# Reading a nanobody interface on ComR, swap by swap

The target is ComR, an HTH-type transcriptional repressor from Pseudovibrio; the chain shown may be one domain of it. The site lies almost entirely on helices and mixes many charged side chains with a few nonpolar ones.

Target sequence: MSPSRPRGRPRLFDKDEALNTIQRIFWENGYSATSLDQISAETRINRPSLYATFGSKKDMYIKCLEHFAEMMGKRTEAAILSETDISRGLEKVFMQAMEIYRPKASKSDGGPMGCFVTCTAPSEAGADEEIKEVLKMVLDKIDQTMRETVEAAIKDQKVQPKQTAKITGNLLGCLLNGLSLRARSGTSRDELELTAKAGIEQILA

Starting nanobody (VHH): QLQLVESGGGLVQAGGSMRLSCAASRNIAKFAMGWHRQAPGKQRELVAKIGKKTQRAADSVKGRFTISRDNTKNTVYLQMNSLKVEDTAVYYCAAREFFRIDLYWGQGTQVTVSS

Modelled complex:
């Protein structure tokens, strides 16, 4: 719950709409290829106002990464909890991710594809420790969620995968990240969904 | 919920040093922590932030202010050196759990730098 302070000059723009626009720009172009001038032009917000509201370019990017990860995490948790069968729960998680990574409707060329975090942050992680930290935390959270889901299902005798819960969970995380990369490269949503379903089945078998 | 209490503020001469502390009511290992400040008539601004292993100070205080954390004591610190009159402000501790939107604020502590 952010305080509404400081109260300065009236805002001339919707903060949430602006952040969504900023996220789309970073998602399409990556961090390094995005300039403050581009953000200013596309949001129609001048650079001093952007800085006052969101901070530096790096602050903007990290805020976008964390916001995206929070949204994905909430959807993942809800999908898993909505199903008693692990395979159906995981399938729902992956199908929801494919909707975001590779939207079907009349999305024109140039729209973002793949996961915002895993498709844009890795290229920055070698030189920027703050971005590297966020990337690692997102990947660790994904893996941990998958491990816990598998562990519970093993305990309830619903699956007996060939690998430990830890390794099985890691494989599911790797599958999700691999599908993100394939979506970014333009693989069709139908092909991604088929691969996801087959991969989940094989990993849990 | 998380409660934050700042201490260590007060009056200091320009060129001097001061250390602020922020005590949290529970474990902060899963929290990104930060210090913000608000000078009279100005908007609140980020001063420094600290993640699990990374930290960054705003350009206006870079090289003079250092943020640190001690998770065993649930405490975050701001070491302020080479203080300037322009650093006069109310300083607020802030926390956000990683991957959550809830932002927690302390009540603030006044820092006044006299010439």
């Amino acid at each position: 719950m952010s305080p509404s302070r400081p109260r300065g000059r009236p805002r001339l723009f919707d903060k949430d709409e602006a952040l969504n626009t900023i996220q789309r720009i970073f998602w399409e172009n990556g961090y390094s290829a995005t300039s403050l001038d581009q953000i200013s032009a596309e949001t129609r917000i001048n650079r001093p106002s952007l800085y006052a509201t969101f901070g530096s370019k790096k602050d903007m990017y990290i805020k976008c990464l964390e916001h995206f990860a929070e949204m994905m995490g909430k959807r993942t948790e809800a999908a898993i909890l909505s199903e008693t069968d692990i395979s159906r729960g995981l399938e729902k998680v992956f199908m929801q991710a494919m909707e975001i990574y590779r939207p079907k409707a009349s999305k024109s060329d140039g729209g973002p594809m793949g996961c915002f975090v895993t498709c844009t942050a890795p290229s920055e992680a070698g030189a920027d420790e703050e971005i590297k930290e966020v990337l690692k935390m997102v990947l660790d959270k994904i893996d941990q969620t998958m491990r816990e889901t598998v562990e519970a299902a093993i305990k309830d005798q619903k699956v007996q995968p060939k690998q430990t819960a830890k390794i099985t969970g890691n494989l599911l995380g790797c599958l999700l990240n691999g599908l993100s990369l394939r979506a970014r490269s333009g693989t069709s949503r139908d092909e991604l969904e088929l691969t996801a379903k087959a991969g989940i089945e094989q990993i849990l078998a | 919920q998380l409660q934050l209490v700042e201490s260590g503020g007060g009056l200091v001469q320009a060129g001097g040093s001061m250390r602020l502390s922020c005590a949290a009511s529970r474990n902060i290992a899963k929290f990104a922590m930060g210090w913000h400040r608000q000078a009279p008539g100005k908007q609140r601004e980020l001063v420094a932030k600290i993640g699990k292993k990374t930290q960054r100070a705003a350009d206006s205080v870079k090289g003079r202010f250092t943020i640190s954390r001690d998770n065993t004591k649930n405490t975050v610190y701001l070491q302020m050196n080479s203080l300037k009159v322009e650093d006069t402000a109310v300083y607020y501790c802030a926390a956000r759990e990683f991957f959550r939107i809830d932002l927690y604020w302390g009540q603030g502590t006044q820092v006044t730098v006299s010439s």

Every structure and change in binding described here is a computer prediction, not a measurement. Residues are numbered sequentially along each chain, not by an antibody scheme. Each round makes one swap in the reference, meaning the best design so far, and is judged against it.

## CDR3 across the target's helices

Round 1. What does F98V, in the binder's CDR3 loop, do?

Result: It is predicted to diminish binding. F98 rests against target M137, whereas the valine variant cannot be placed reliably on the target. A short, branched side chain probably cannot cover the methionine as the ring does. The starting design remains the reference.

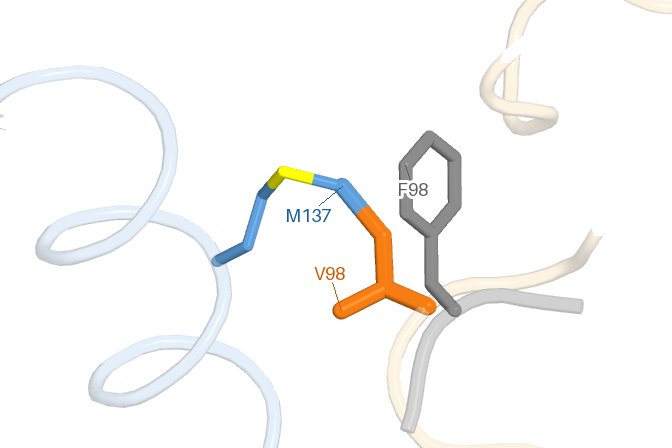
F98V beside target M137, with the old side chain in gray, the new one in orange and the target in blue. Here and below, any dashes link polar atoms that lie close in one sampled model; only those that persist from model to model count as bonds in the text.

Round 2. How does L103D, further along CDR3, fare?

Result: Predicted binding is stronger, and D103 joins the reference. The leucine has no lasting partner, while the aspartate forms a salt bridge with target K63. The binder also shifts, and its F99 gains a backbone hydrogen bond to target E66 and contact with E70 and K141. The benefit may come from both the charge pair and the new seating.

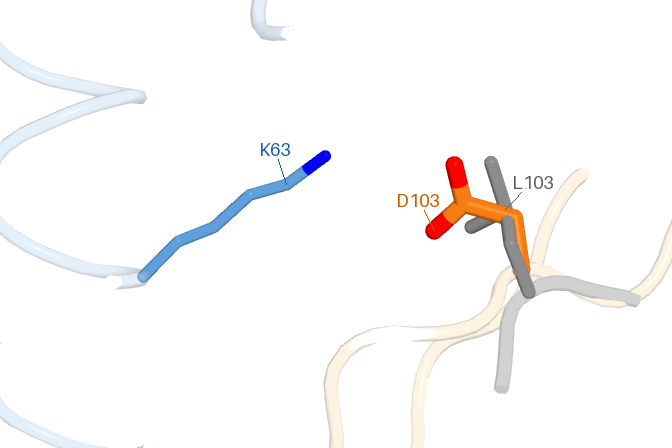
L103D with target K63, the old binder laid onto the new pose.

## CDR2 and the acidic patch

Round 3. What follows from K52P in CDR2?

Result: The variant is predicted to bind far more weakly and is set aside. K52 hydrogen-bonds through its backbone to target E133 and lies against M137; with proline, no dependable arrangement emerges. Proline lacks an amide hydrogen and restricts the backbone, either of which could disturb this attachment.

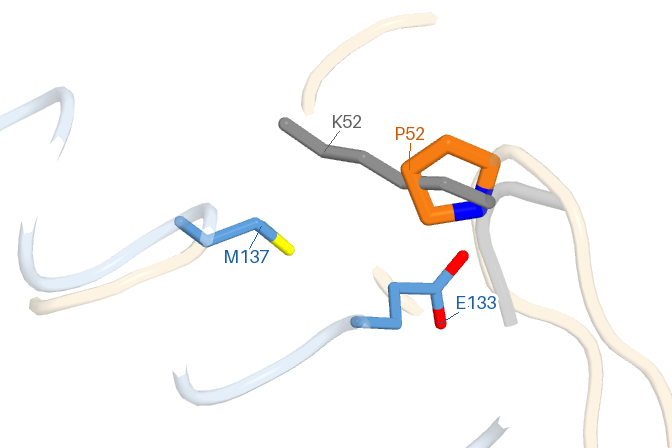
K52P with target E133 and M137.

Round 4. What about T54R, in the same loop?

Result: It is predicted to be severely damaging, so T54 stays. The threonine nestles among target E129, E130 and E133, bonding to E133 through both backbone and side chain. The arginine variant has no trustworthy placement. Positive charge might seem suited to three glutamates, but there is probably too little room for it.

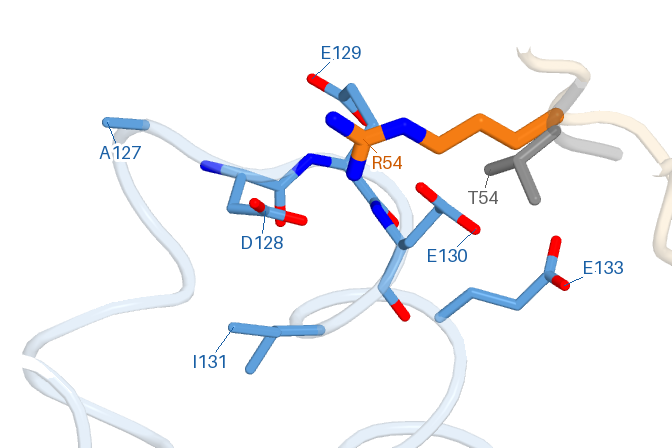
T54R laid onto the earlier design's pose, near target residues including E129, E130 and E133.

## CDR3 along the target's K63 to K74 stretch

Round 5. How does R100K in CDR3 affect the design?

Result: It is predicted to boost binding and is carried forward. Arginine only grazes target E70, whereas lysine makes a salt bridge with it. Since the charge is unchanged, the likely difference is how well the charged tip is positioned. Binder framework residues Y92 and W105 also gain contact with target P3 and S2, respectively.

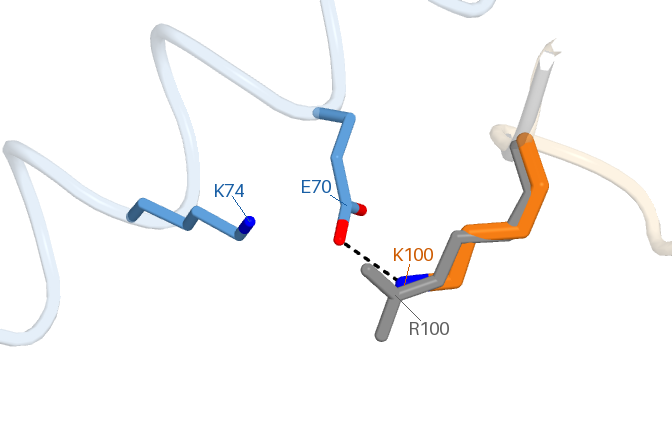
R100K with target E70 and K74.

Round 6. What happens next door with F99M?

Result: Predicted binding is much weaker, and F99 is retained. Phenylalanine spans two helices, touching target E66, A69 and E70 on one and M137 and K141 on the other. Methionine touches only A69 and V138, and both the backbone bond to E66 and binder K100's salt bridge disappear. Hydrophobicity alone seems insufficient without the broad, rigid ring.

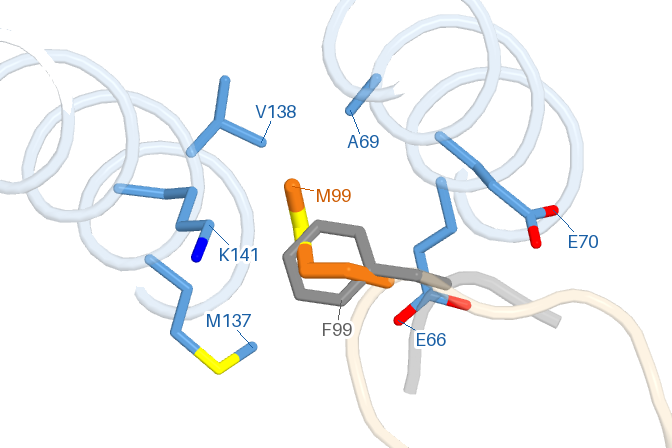
F99M with target E66, A69, E70, M137, V138 and K141.

Round 7. How does R96Q, near the start of CDR3, compare?

Result: This design is predicted to bind more weakly, leaving the reference as it is. R96 lies along target K63 and forms a salt bridge with E66. Glutamine hydrogen-bonds to K63 instead, and the framework contacts from round 5 are lost. A neutral hydrogen bond apparently does not repay the missing charge pair.

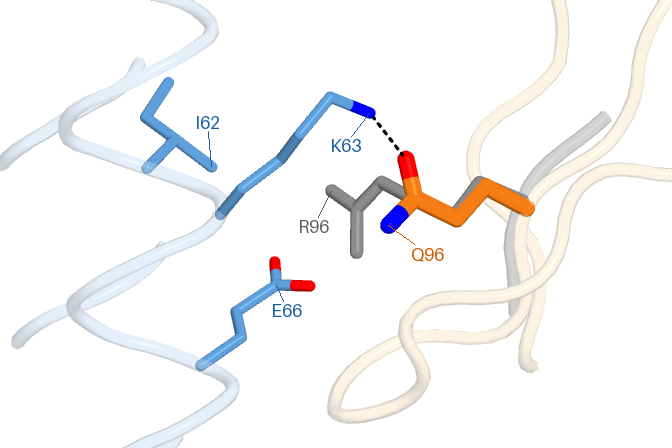
R96Q with target I62, K63 and E66.

## Both loops along the target's E129 to K141 helix

Round 8. What is the effect of T54N in CDR2?

Result: The swap is predicted to diminish binding sharply and is dropped. Asparagine keeps both kinds of bond to target E133 and adds one to the backbone of E129. However, it no longer fits against E130, binder R56 loses its packing there too, and Y92 leaves target P3. Threonine's compact shape may matter more than an extra hydrogen bond.

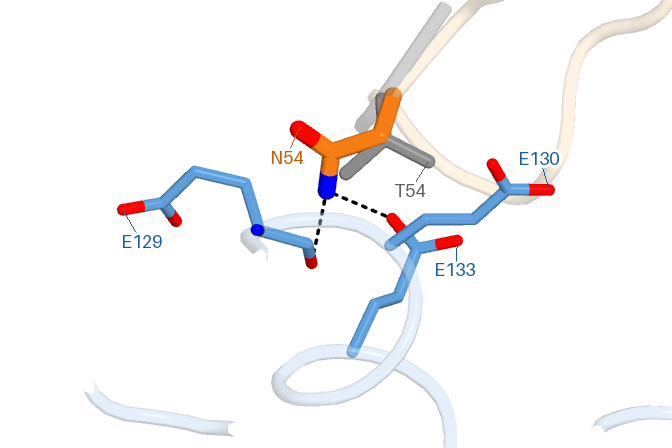
T54N with target E129, E130 and E133.

Round 9. Where does F98H in CDR3 leave the design?

Result: It is predicted to bind much more weakly, so F98 remains. Histidine still meets target M137 and adds a hydrogen bond to E66, while binder K49 gains packing against target E130. Yet binder K52 loses touch with M137, and the round 5 framework contacts vanish. A polar ring may suit the methionine poorly, though the contacts do not fully explain so large a loss.

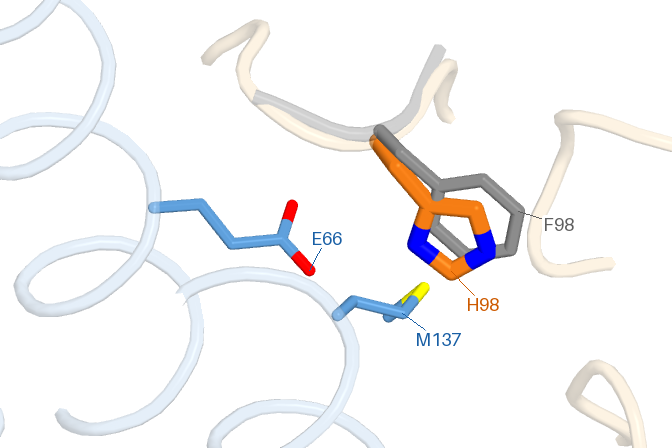
F98H with target E66 and M137.

Round 10. What does T54Y do in CDR2?

Result: Predicted binding is far weaker, and the reference stands. Tyrosine touches the same three target glutamates as threonine but makes neither bond to E133. The binder shifts, gaining some contacts elsewhere while its K52 and R56 lose their packing against target M137 and E130. All three replacements for T54 are larger, which suggests a tight space.

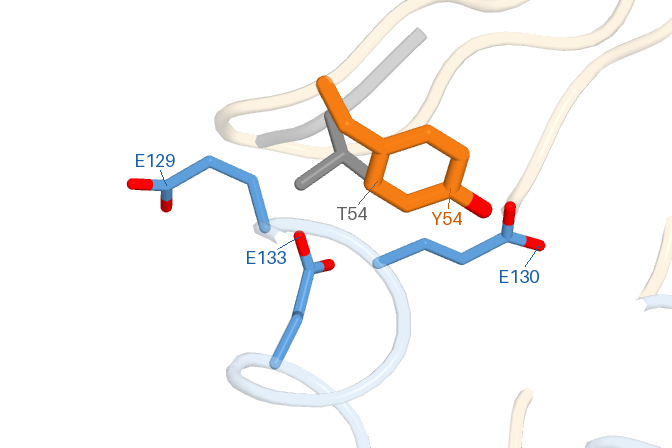
T54Y with target E129, E130 and E133.

Round 11. And F99R in CDR3?

Result: It is predicted to be highly damaging and is not kept. In place of phenylalanine's contacts across two helices, there is no reliable bound structure to inspect. Despite nearby glutamates, a charged group plausibly fits badly against nonpolar target A69 and M137, with positive K141 alongside.

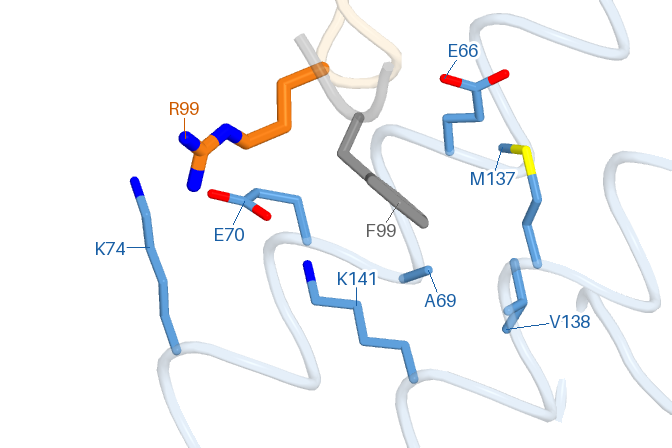
F99R laid onto the earlier design's pose, near target residues including E66, A69, E70, M137 and K141.

## CDR2 from target D59 to M137

Round 12. How does the design respond to R56Y in CDR2?

Result: Predicted binding weakens greatly, so R56 stays. Arginine forms salt bridges with both target D59 and E130, despite sitting near positive K58. Tyrosine merely brushes E130; binder T54 also loses that residue, and W105 loses target S2. The paired salt bridges appear to outweigh any repulsion from K58.

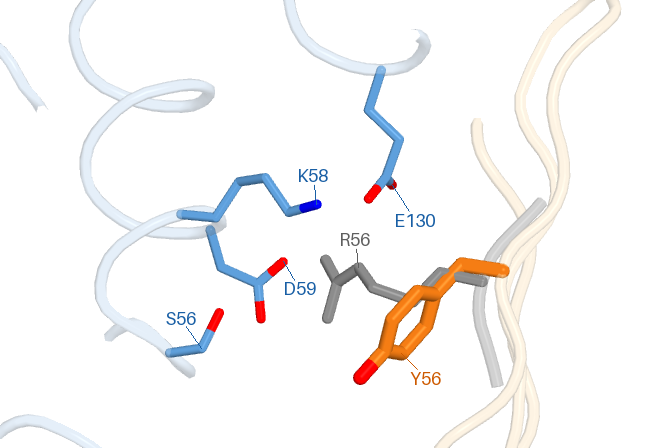
R56Y with target S56, K58, D59 and E130.

Round 13. What does R56D do at the same position?

Result: It is predicted to diminish binding severely and is discarded. No convincing complex is obtained. Aspartate might suit target K58, but it would face D59 and E130, arginine's partners, with a like charge. Both swaps here point to a need for positive charge.

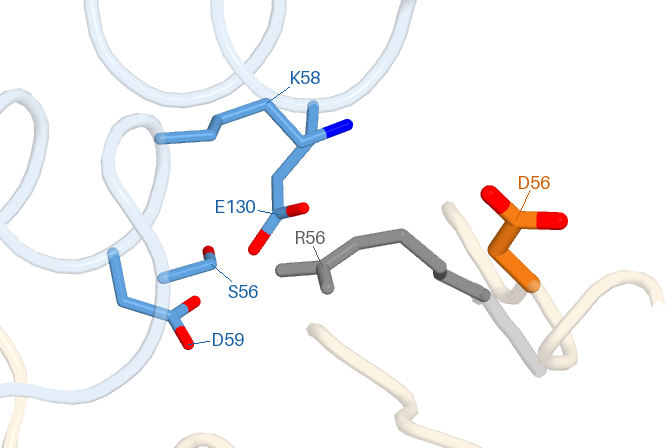
R56D with target S56, K58, D59 and E130.

Round 14. How does K52P behave now that the reference carries K100?

Result: Again predicted binding is far weaker, and K52 is kept. This time the contacts are visible: proline touches target E133 and M137 but lacks lysine's backbone bond to E133. Packing by binder R56, Y92 and W105 also suffers. This supports the inference that the backbone at position 52 is an important part of the interface.

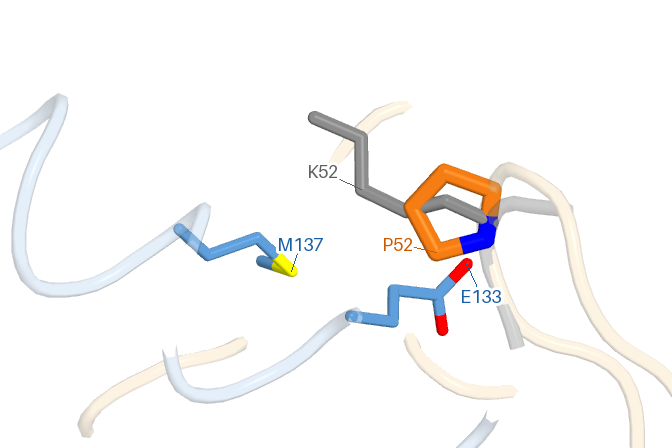
K52P beside target E133 and M137.

Round 15. What comes of A57Y, also in CDR2?

Result: The swap is predicted to be advantageous, and Y57 enters the reference. Neither alanine nor tyrosine holds a steady contact with the target, and binder R56 even loses its packing against target E130 while keeping the salt bridge. The contacts do not explain the gain; an indirect effect on loop shape is one possibility.

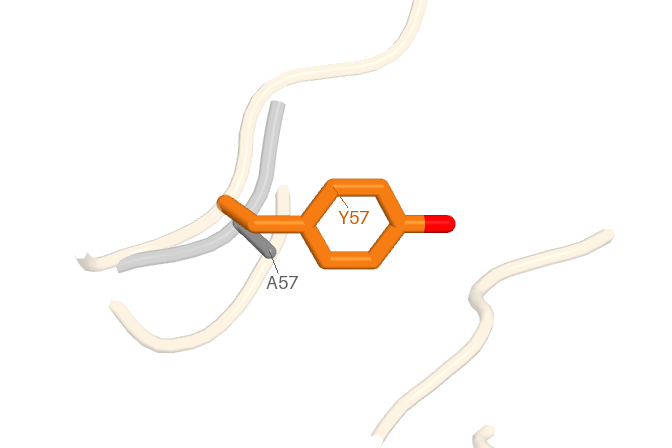
A57Y, with no target residue close enough to be drawn.

## CDR3 around target M137 and E66

Round 16. How does F98N in CDR3 turn out?

Result: The variant is predicted to bind more weakly and is passed over. Asparagine, like phenylalanine, reaches target M137, but binder K52 loses its contact there, as it does with histidine at 98. Together, the three swaps suggest that this position prefers a side chain that is both large and nonpolar.

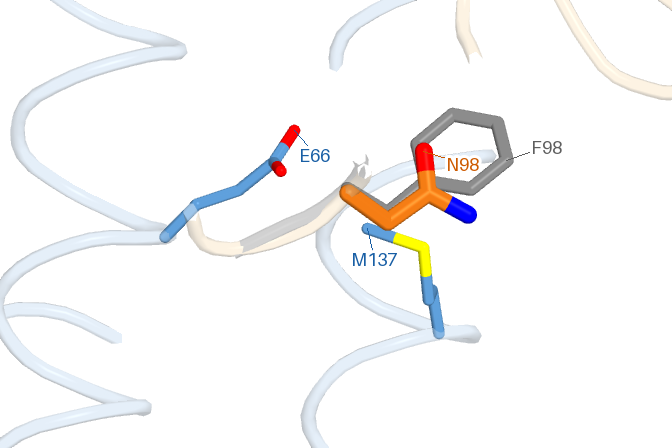
F98N with target E66 and M137.

Round 17. What is the outcome of R96H in the same loop?

Result: It is predicted to be damaging, so R96 remains. Histidine touches target K63 and E66 but replaces the E66 salt bridge with a hydrogen bond. Binder F99 loses its backbone bond to E66 and its contact with E70, although R56 regains packing against target E130. As with glutamine, a largely neutral side chain seems a poor substitute for arginine.

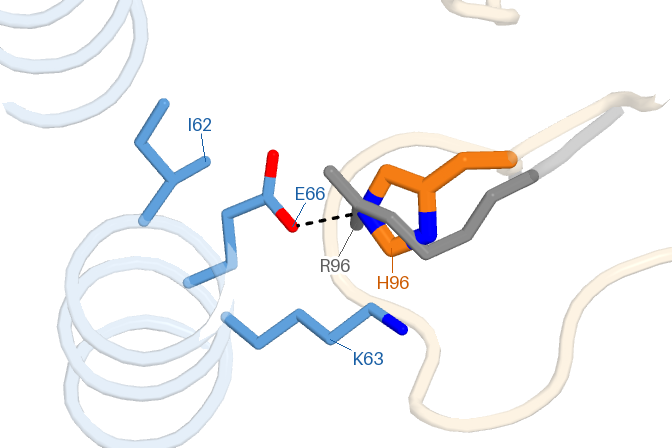
R96H with target I62, K63 and E66.

## The whole interface

The best design overall carries A57Y/R100K/L103D and is predicted to bind far more tightly than the start, with a confidently modelled interface.

Final sequence: QLQLVESGGGLVQAGGSMRLSCAASRNIAKFAMGWHRQAPGKQRELVAKIGKKTQRYADSVKGRFTISRDNTKNTVYLQMNSLKVEDTAVYYCAAREFFKIDDYWGQGTQVTVSS

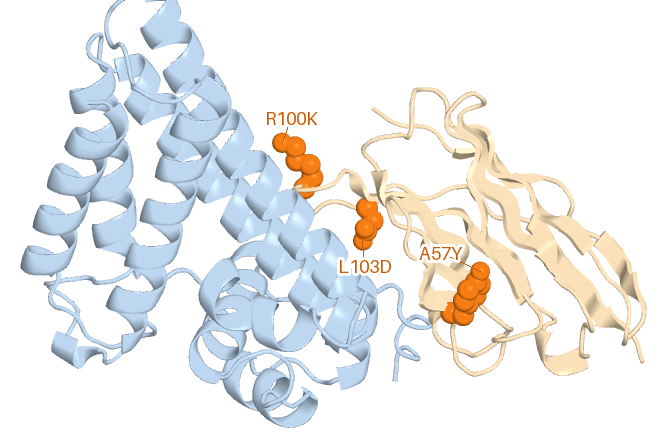
The final complex, with the target pale blue, the binder pale orange and the side chains that differ from the start as orange spheres.

The predictions favor an aromatic centre surrounded by matched charges. In CDR3, that means phenylalanine at 98 against target M137, and at 99 spanning the helices that carry A69 and M137. Around them, binder R96 pairs with target E66, K100 with E70 and D103 with K63.

In CDR2, they favor a backbone at 52 that can bond to target E133, a compact threonine at 54, and arginine at 56 to bridge target D59 and E130. Binder K49 pairs with the same two acids, though it is never varied. Tyrosine is preferred to alanine at 57 for reasons that remain unclear.

The predictions argue against proline at 52, larger side chains at 54, removing the positive charge at 56 or 96, and giving up either phenylalanine. An added hydrogen bond is not expected to help here when it costs close packing or a salt bridge.